The target is a DUF1330 domain-containing protein from Roseobacteraceae.

Target sequence: MSVYVIACLTPDPEQMDAYQTYMATALPLLEKVGGKLSQHFPVGDVVVGEKPTEAIMVVEYPDIAAVHALFDSDEYQQLIPVRDRAFSTYSVSIVS

Starting nanobody, numbered sequentially along the chain: QVQLQESGGGLVQAGGSLRLSCTASGRTPSILDIGWFRQAPGKEREFVATVLWPVGFSDYADSVKGRFTISRDNAKNTVYLQMNSLKPEDTAVYYCAASGLIASRKEEEYNYWGQGTQVTVSS

The two are predicted to dock like this:
């Protein structure tokens, strides 16, 4: 059964090289485990409350094991310093 | 800076096919999304298709799904739009566009634009 993962991202506009490096490296790793970018939403006008994040990505994985195969991999772990530079906020959650 | 050059436009009969090309040059490693918009006379420019440059994930406007296919050749820094089963309402200037962000279907998220290539579909 497919699972959906939500990434909430706030890129640092002063670190766009890190953002581009992270995405160019992480997206192929995501594809390798069978992940597919389902949706990408820039967060627009706030209707109620405060803006939660600047962008939301929805990724479909074939199962929970694929999610962990990506995020626990050595290749992904080596990206964490680049990720921490690229984003002022970053979270990933399984939602299905 | 990124420069985009379109080619492949022209005149074609309804039901026919064309393939558009967009070649990127300059600082191309900064591109994450590249794709196509179109503008018919008297209308606003609209999204057609895009592909994530690092991978082959693609998105299409509903009006072209099943008829158009976007693809990439990273060795040539080129994106192709294969347009099949063309209709007179596909007549427009087609623009290649690129973004340094993962972009949605909104044209304001695209930072780099080509000059456009005319596609005319006659009935």
């Amino acid at each position: 059964m497919s699972v959906y993962v939500i990434a909430c991202l706030t890129p640092d506009p002063e670190q766009m090289d890190a953002y581009q490096t992270y995405m160019a490296t992480a997206l192929p790793l995501l594809e390798k485990v069978g992940g597919k970018l389902s949706q990408h939403f820039p967060v627009g006008d706030v209707v109620v409350g405060e803006k939660p994040t600047e962008a939301i990505m929805v990724v479909e994985y074939p199962d929970i094991a694929a999610v962990h195969a990506l995020f626990d991999s050595d290749e992904y772990q080596q990206l964490i310093p680049v990720r921490d530079r690229a984003f002022s906020t970053y979270s990933v959650s399984i939602v299905s | 800076q990124v420069q985009l050059q379109e080619s492949g436009g022209g005149l074609v009969q309804a039901g026919g096919s064309l393939r558009l090309s967009c070649t990127a040059s300059g600082r191309t490693p900064s591109i994450l999304d590249i794709g196509w918009f179109r503008q018919a006379p008297g209308k606003e420019r609209e999204f057609v298709a895009t592909v994530l440059w690092p991978v082959g994930f693609s998105d299409y406007a509903d009006s072209v799904k099943g008829r158009f296919t976007i693809s990439r050749d990273n060795a040539k820094n080129t994106v192709y739009l294969q347009m099949n089963s063309l209709k007179p309402e596909d007549t427009a200037v087609y623009y290649c566009a690129a973004s340094g962000l993962i972009a949605s279907r909104k044209e304001e998220e695209y930072n780099y634009w080509g000059q456009g290539t005319q596609v005319t579909v006659s009935s």

All structures and binding outcomes described here were computed, not measured.

The G56S+K106R mutant was predicted to bind the target more avidly than the starting nanobody. In the binder's CDR2, G56 had only grazed E31, on a target helix, whereas serine made a backbone hydrogen bond to it. Position 106, in CDR3, had no lasting contact as either lysine or arginine, and the binder's A103 began to pack against target H40. The new hydrogen bond was the likelier source of the gain, although the mutations were not tested apart. Both were carried forward as the baseline.

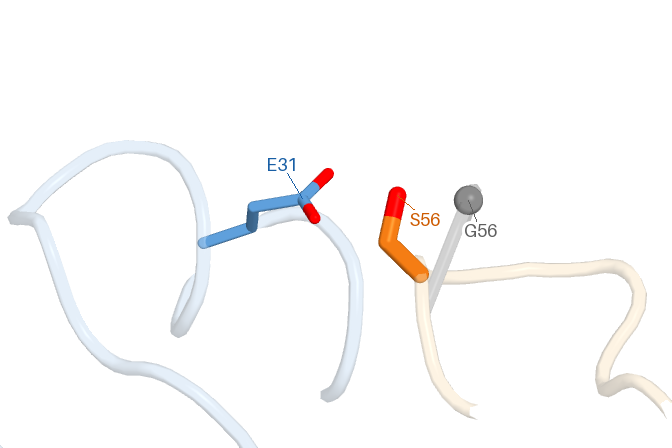
G56S beside target E31, with the old side chain in gray, the new one in orange and target residues in blue. Dashes in these pictures mark polar contacts in a single prediction; a bond that most other predictions lack is treated as absent in the text.

Introducing G100S+L101W into the baseline lowered its predicted affinity. In CDR3, S100 kept the glycine's backbone hydrogen bond to target Q20 and added packing on M16. W101 covered target M16 and Y19, as the leucine had, and also reached P11 and P13. Elsewhere, binder S30 gained a backbone hydrogen bond to target Q20 and binder E109 met P42, but the binder's L32 came away from Q20 and A24, and its A103 left H40. The larger side chains may have won their contacts by shifting the loops around them.

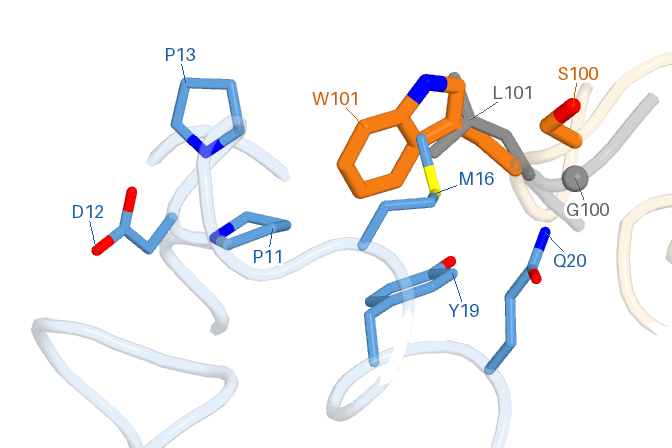
L101W and G100S with target P11, P13, M16, Y19 and Q20.

Grafting F57D+G100E onto the baseline greatly loosened its modelled grip. The F57 ring in CDR2 had lain across the target strand at L37, S38 and Q39. Aspartate exchanged that packing for a hydrogen bond to the L37 backbone and brought a negative charge close to target E31, while the binder's S56 lost its bond to that same glutamate. In CDR3, E100 gave up the backbone hydrogen bond to target Q20. Charge repulsion and lost packing probably both contributed.

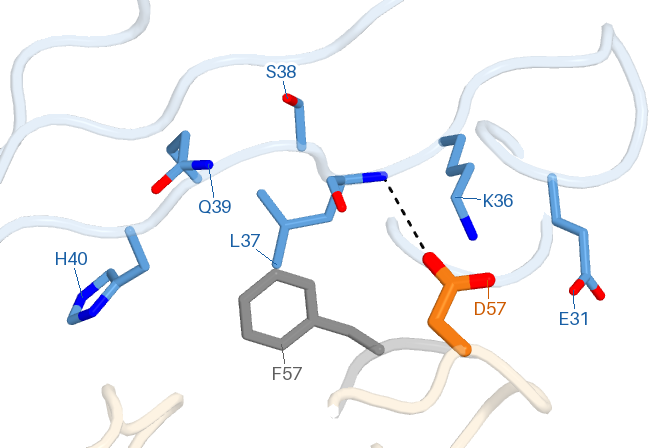
F57D near target E31 and the stretch from K36 to H40.

D33E+S104H was evaluated next, and the prediction was unfavorable. Position 33, in CDR1, made no stable contact with either acidic side chain. H104, in CDR3, formed a hydrogen bond to the backbone of target H40, where the serine had been unengaged. However, the binder's nearby I102 lost its backbone hydrogen bond to target Y19 and its packing on M23 and M57. One new polar contact seemed a poor trade for unseating a hydrophobic anchor.

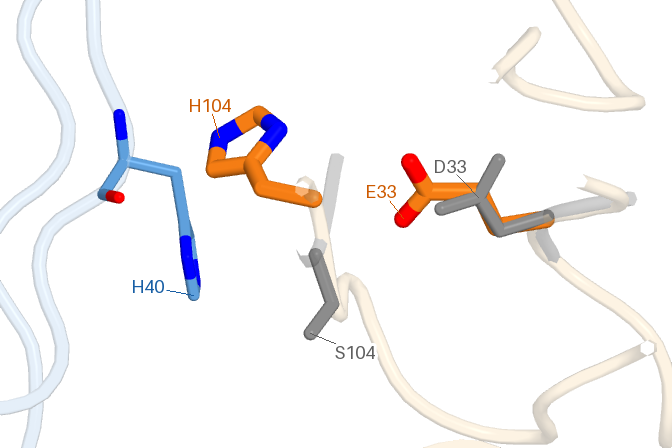
S104H and D33E near target H40, with the earlier binder laid onto the new pose.

The binder bearing P54N+V55Y was expected to engage the target less tightly than the baseline. In CDR2, P54 had rested on the target helix at A24, L27 and P28, a largely nonpolar surface, and asparagine only brushed P28. Y55 kept the valine's contacts with target L27 and E31, extended to L30 and L37, and hydrogen bonded to the backbone of G35 and L37. That extra reach apparently did not make up for the lost helix packing and for the binder's S56 letting go of E31.

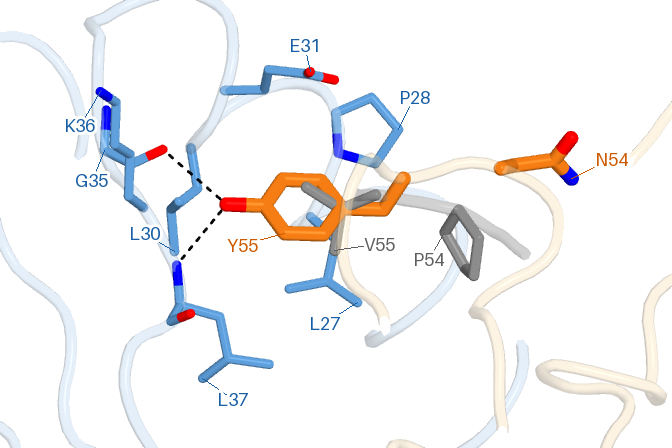
V55Y and P54N with target L27, P28, L30, E31, G35 and L37.

The P54L+G100Y+L101F+A103P mutant was predicted to bind far less avidly than the baseline. It could not be placed on the target with confidence, so there were no new contacts to read. The original residues had covered much of the site: binder P54 on target A24, L27 and P28, G100 on Q20, L101 on M16 and Y19, and A103 on H40. Added bulk and a backbone-restricting proline might have distorted CDR3, but no single mutation could be blamed.

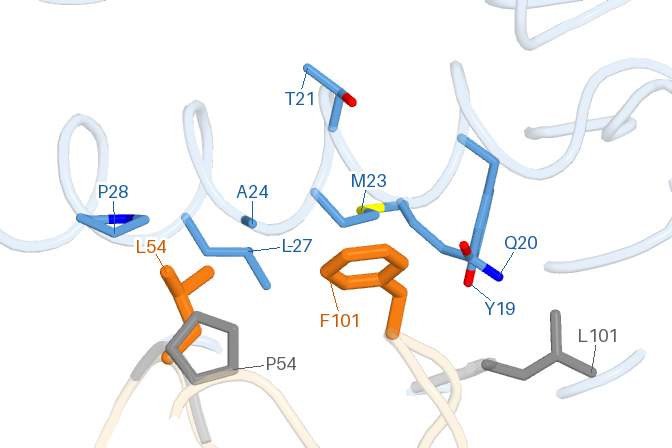
P54L and L101F laid onto the earlier design's pose, near target Y19, Q20, M23, A24, L27 and P28.

Introducing P54L+I102F sharply lowered the predicted affinity, and again no reliable pose emerged. In the baseline, binder P54 sat on the target helix, while I102 packed against target M23, H40 and M57 and made a backbone hydrogen bond to Y19. Both replacements were hydrophobic, like the surfaces they would face, so the old contacts alone did not explain the drop.

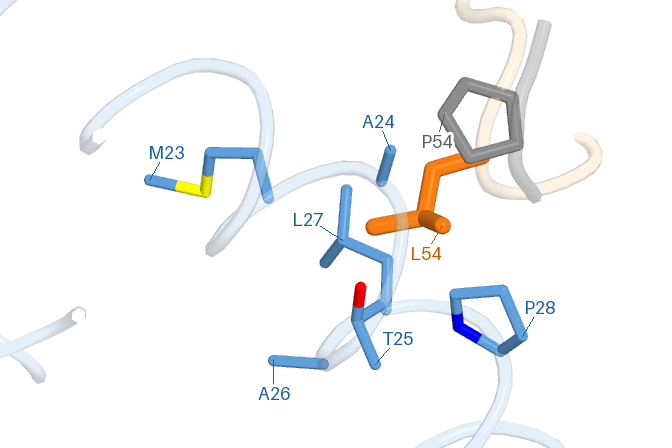
P54L laid onto the earlier design's pose, beside the target stretch from M23 to P28.

Grafting S30N+G100Y onto the baseline loosened its computed grip. In CDR1, N30 packed on target A24, where the serine had only skimmed Q20. In CDR3, Y100 lost the glycine's backbone hydrogen bond to target Q20 and made only glancing contact with Y19 and Q20. The large ring therefore offered little in return, and glycine may simply have let the loop settle more comfortably against the helix.

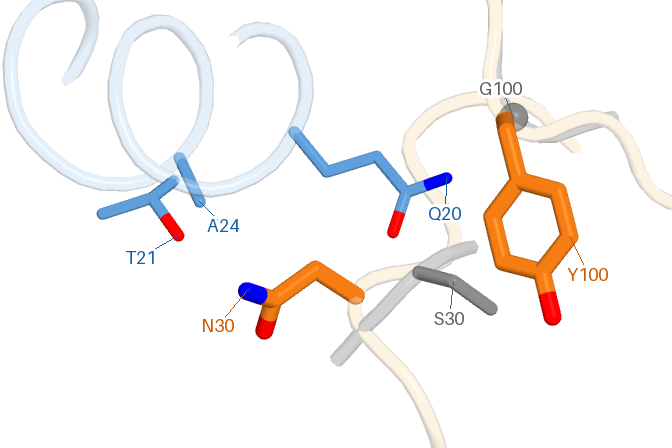
G100Y and S30N with target Q20, T21 and A24.

For D33E+P54L+S58T+I102F, the computed call was favorable. E33, a carbon longer than the aspartate, now hydrogen bonded to target H40 and packed against it. L54 lay on target M23, A24 and L27, leaving the proline's contact with P28. F102 kept the isoleucine's packing on target M23, H40 and M57, though not its backbone bond to Y19. Position 58, in CDR2, stayed out of steady contact. The binder's L52 and F57 also closed in on H40 and its L101 reached P11, while its L32 withdrew from Q20, M23 and A24.

Context mattered here. P54L+I102F had fared very badly as a pair, so adding D33E and S58T reversed the prediction. E33 was the more plausible cause because it touched the target, yet it had made no such contact alongside S104H. All four mutations entered the new baseline.

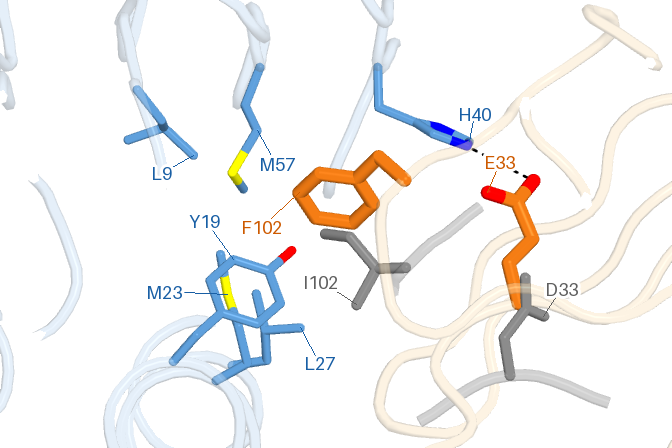
I102F and D33E with target L9, Y19, M23, L27, H40 and M57.

The binder bearing F102W+E109L was modelled as engaging the target far less tightly than this baseline. W102 retained the packing on target M23, H40 and M57, added L27 and L37, and hydrogen bonded to Y19. In CDR3, L109 touched target P42 just as the glutamate had. Binder L54 lost target M23 and binder L101 lost P11, hinting that the indole crowded its neighbors. Still, the contacts did not account well for so large a decline.

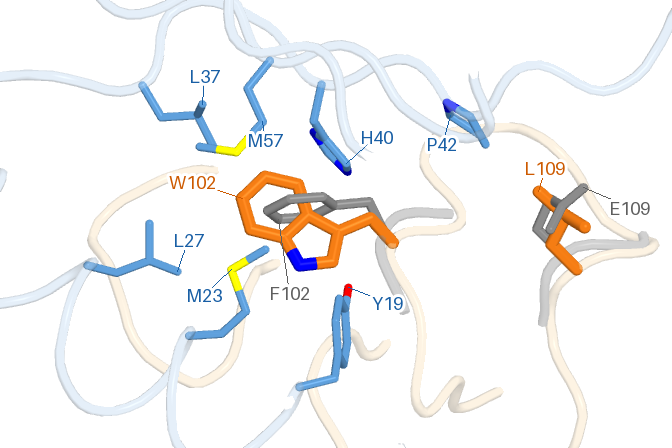
F102W and E109L with target Y19, M23, L27, L37, H40, P42 and M57.

The G100Y+F102I mutant was likely, by prediction, to bind less avidly than the baseline. This time Y100 packed on target Q20 and made a backbone hydrogen bond to it, where the baseline's glycine only grazed M16 and Y19. I102 recovered the backbone bond to target Y19 and touched L27, but no longer reached M57. The binder's E33 and L52 both came off H40, which suggested that the arrangement around this histidine was worth more than the regained backbone bonds.

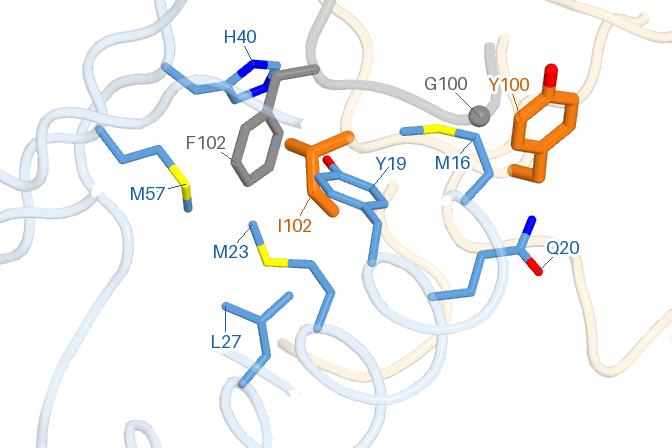
F102I and G100Y with target M16, Y19, Q20, M23, L27, H40 and M57.

Introducing E33Q+L54I lowered the predicted affinity by a large margin. Glutamine, similar in size to glutamate but uncharged, lost the hydrogen bond to target H40 and scarcely touched it. I54, branched closer to the backbone than leucine, kept target A24 but traded M23 and L27 for P28. The binder's L52 and S104 also stopped packing on H40. New backbone bonds from binder F102 to target Y19 and from binder A103 to H40 apparently could not compensate.

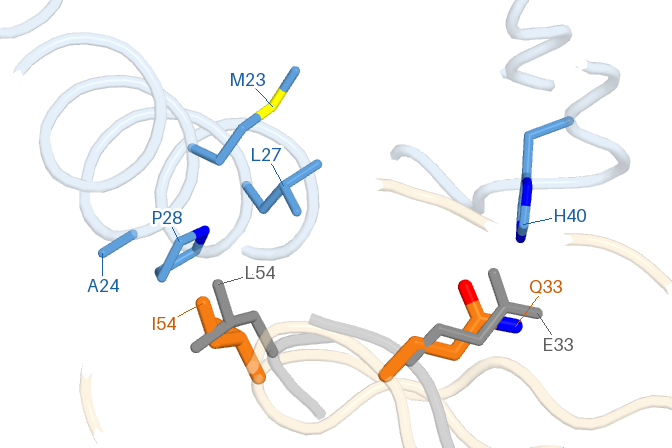
L54I and E33Q with target M23, A24, L27, P28 and H40.

Grafting L54Y+S56T onto the baseline greatly improved its predicted grip. Y54 packed on target A24 and L27 and gave up the leucine's contact with M23. T56 kept the serine's backbone and side-chain hydrogen bonding to target E31. With no new partners, the contacts did not explain the size of the gain. A flat ring may have covered the helix better, or the branched threonine may have steadied CDR2. Both mutations were carried into the baseline.

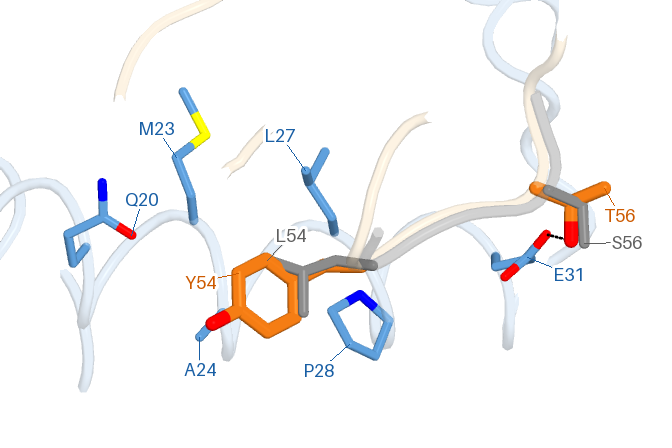
L54Y and S56T with target Q20, M23, A24, L27, P28 and E31.

E33W+L101Y drew a strongly unfavorable prediction. W33 still packed on target H40 but lacked the glutamate's hydrogen bond, and Y101 touched the same P11, M16 and Y19 as the leucine. The binder's L52 moved from target H40 to L27, and its F102 lost M23 and M57. Although CDR2 picked up target P28 and Q39, the extra bulk appeared to have displaced the central phenylalanine.

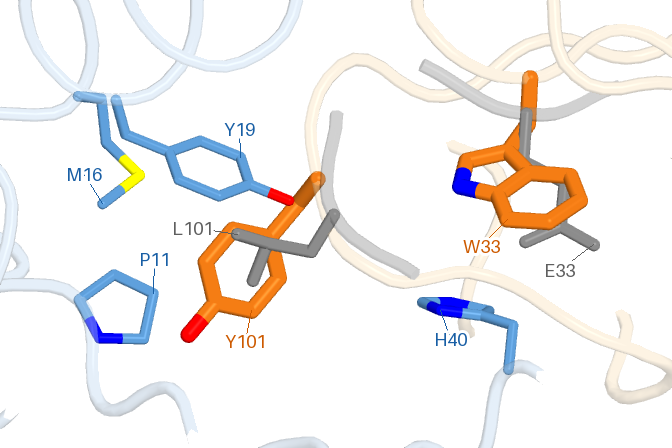
L101Y and E33W with target P11, M16, Y19 and H40.

The binder bearing L32Y+T56S+L101F+F102I was expected to hold the target less tightly than the baseline. In CDR1, Y32 extended the leucine's contact with target Y19 to M23 and L27. S56 preserved the hydrogen bonding to target E31, and F101 added A55 to the leucine's partners. I102 kept target H40 and M57 but shifted from M23 toward F41, P42 and A55. Broader contact did not bring a better prediction, and the cost could not be assigned to any one mutation.

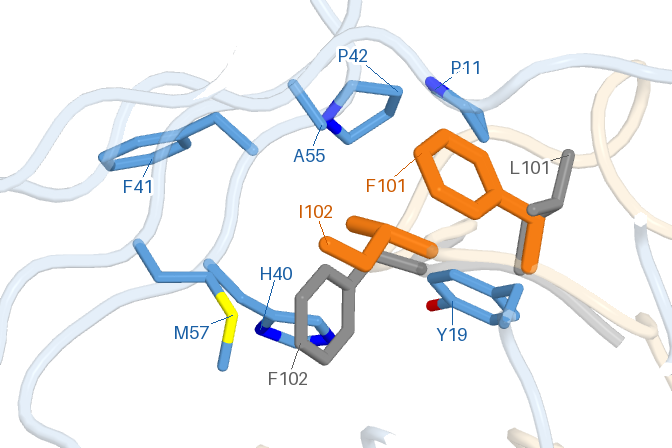
F102I and L101F with target P11, Y19, H40, F41, P42, A55 and M57.

The F57S+F102Y mutant was predicted to bind far less avidly than the baseline, and it yielded no trustworthy pose. Binder F57 had packed on target L37 and H40, and F102 on M23, H40 and M57. Serine removed one ring, and tyrosine added a hydroxyl to the other in mostly nonpolar surroundings. Either change could have undermined the packing around H40.

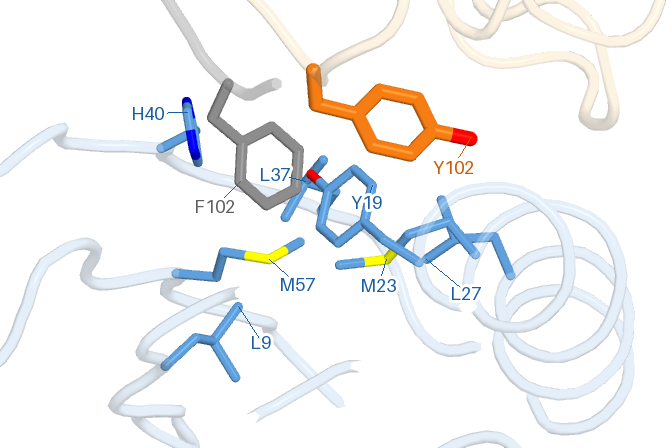
F102Y with target L9, Y19, M23, L27, L37, H40 and M57.

The best design overall was the baseline reached with L54Y+S56T. It differed from the start by D33E+P54Y+G56T+S58T+I102F+K106R, had a confidently modelled interface, and was predicted to bind far better than the starting nanobody.

Final sequence: QVQLQESGGGLVQAGGSLRLSCTASGRTPSILEIGWFRQAPGKEREFVATVLWYVTFTDYADSVKGRFTISRDNAKNTVYLQMNSLKPEDTAVYYCAASGLFASRREEEYNYWGQGTQVTVSS

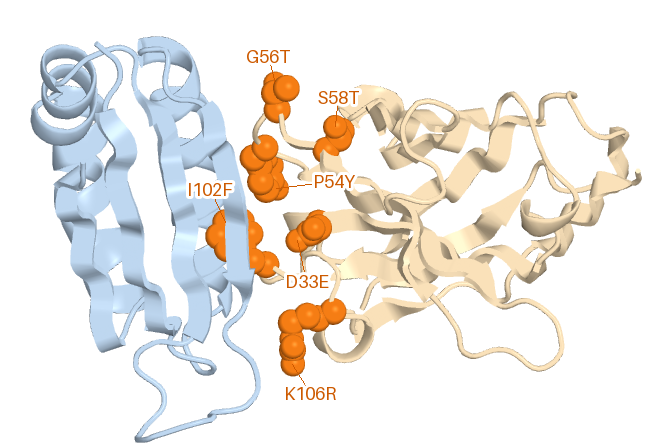
The final complex, with the target in pale blue, the binder in pale orange and the side chains that differ from the start as orange spheres.

For this target, the predictions favored a binder built around H40 and the adjacent helix. Binder position 33 was best served by a glutamate hydrogen bonded to target H40, with binder L52, F57, F102 and S104 packed around the same histidine. Phenylalanine at 102 also reached target M23 and M57, and phenylalanine at 57 covered L37. Along the helix, the favored CDR2 had tyrosine at 54 on target A24 and L27, valine at 55 on L27 and E31, and a small hydroxyl side chain at 56, threonine in the best design, bonded to E31. In CDR3, glycine at 100 made a backbone bond to target Q20, leucine at 101 covered P11, M16 and Y19, and S104, R106 and E109 rested on P42.

The predictions disfavored mutants with small polar or acidic residues at binder position 57, glutamine or tryptophan at 33, tryptophan or tyrosine at 102, or larger side chains at 100 and 101. Each of these came with other mutations, so they are cautions and not isolated effects. Extra contacts at the edges seldom helped when the packing on target M23, H40 and M57 was disturbed.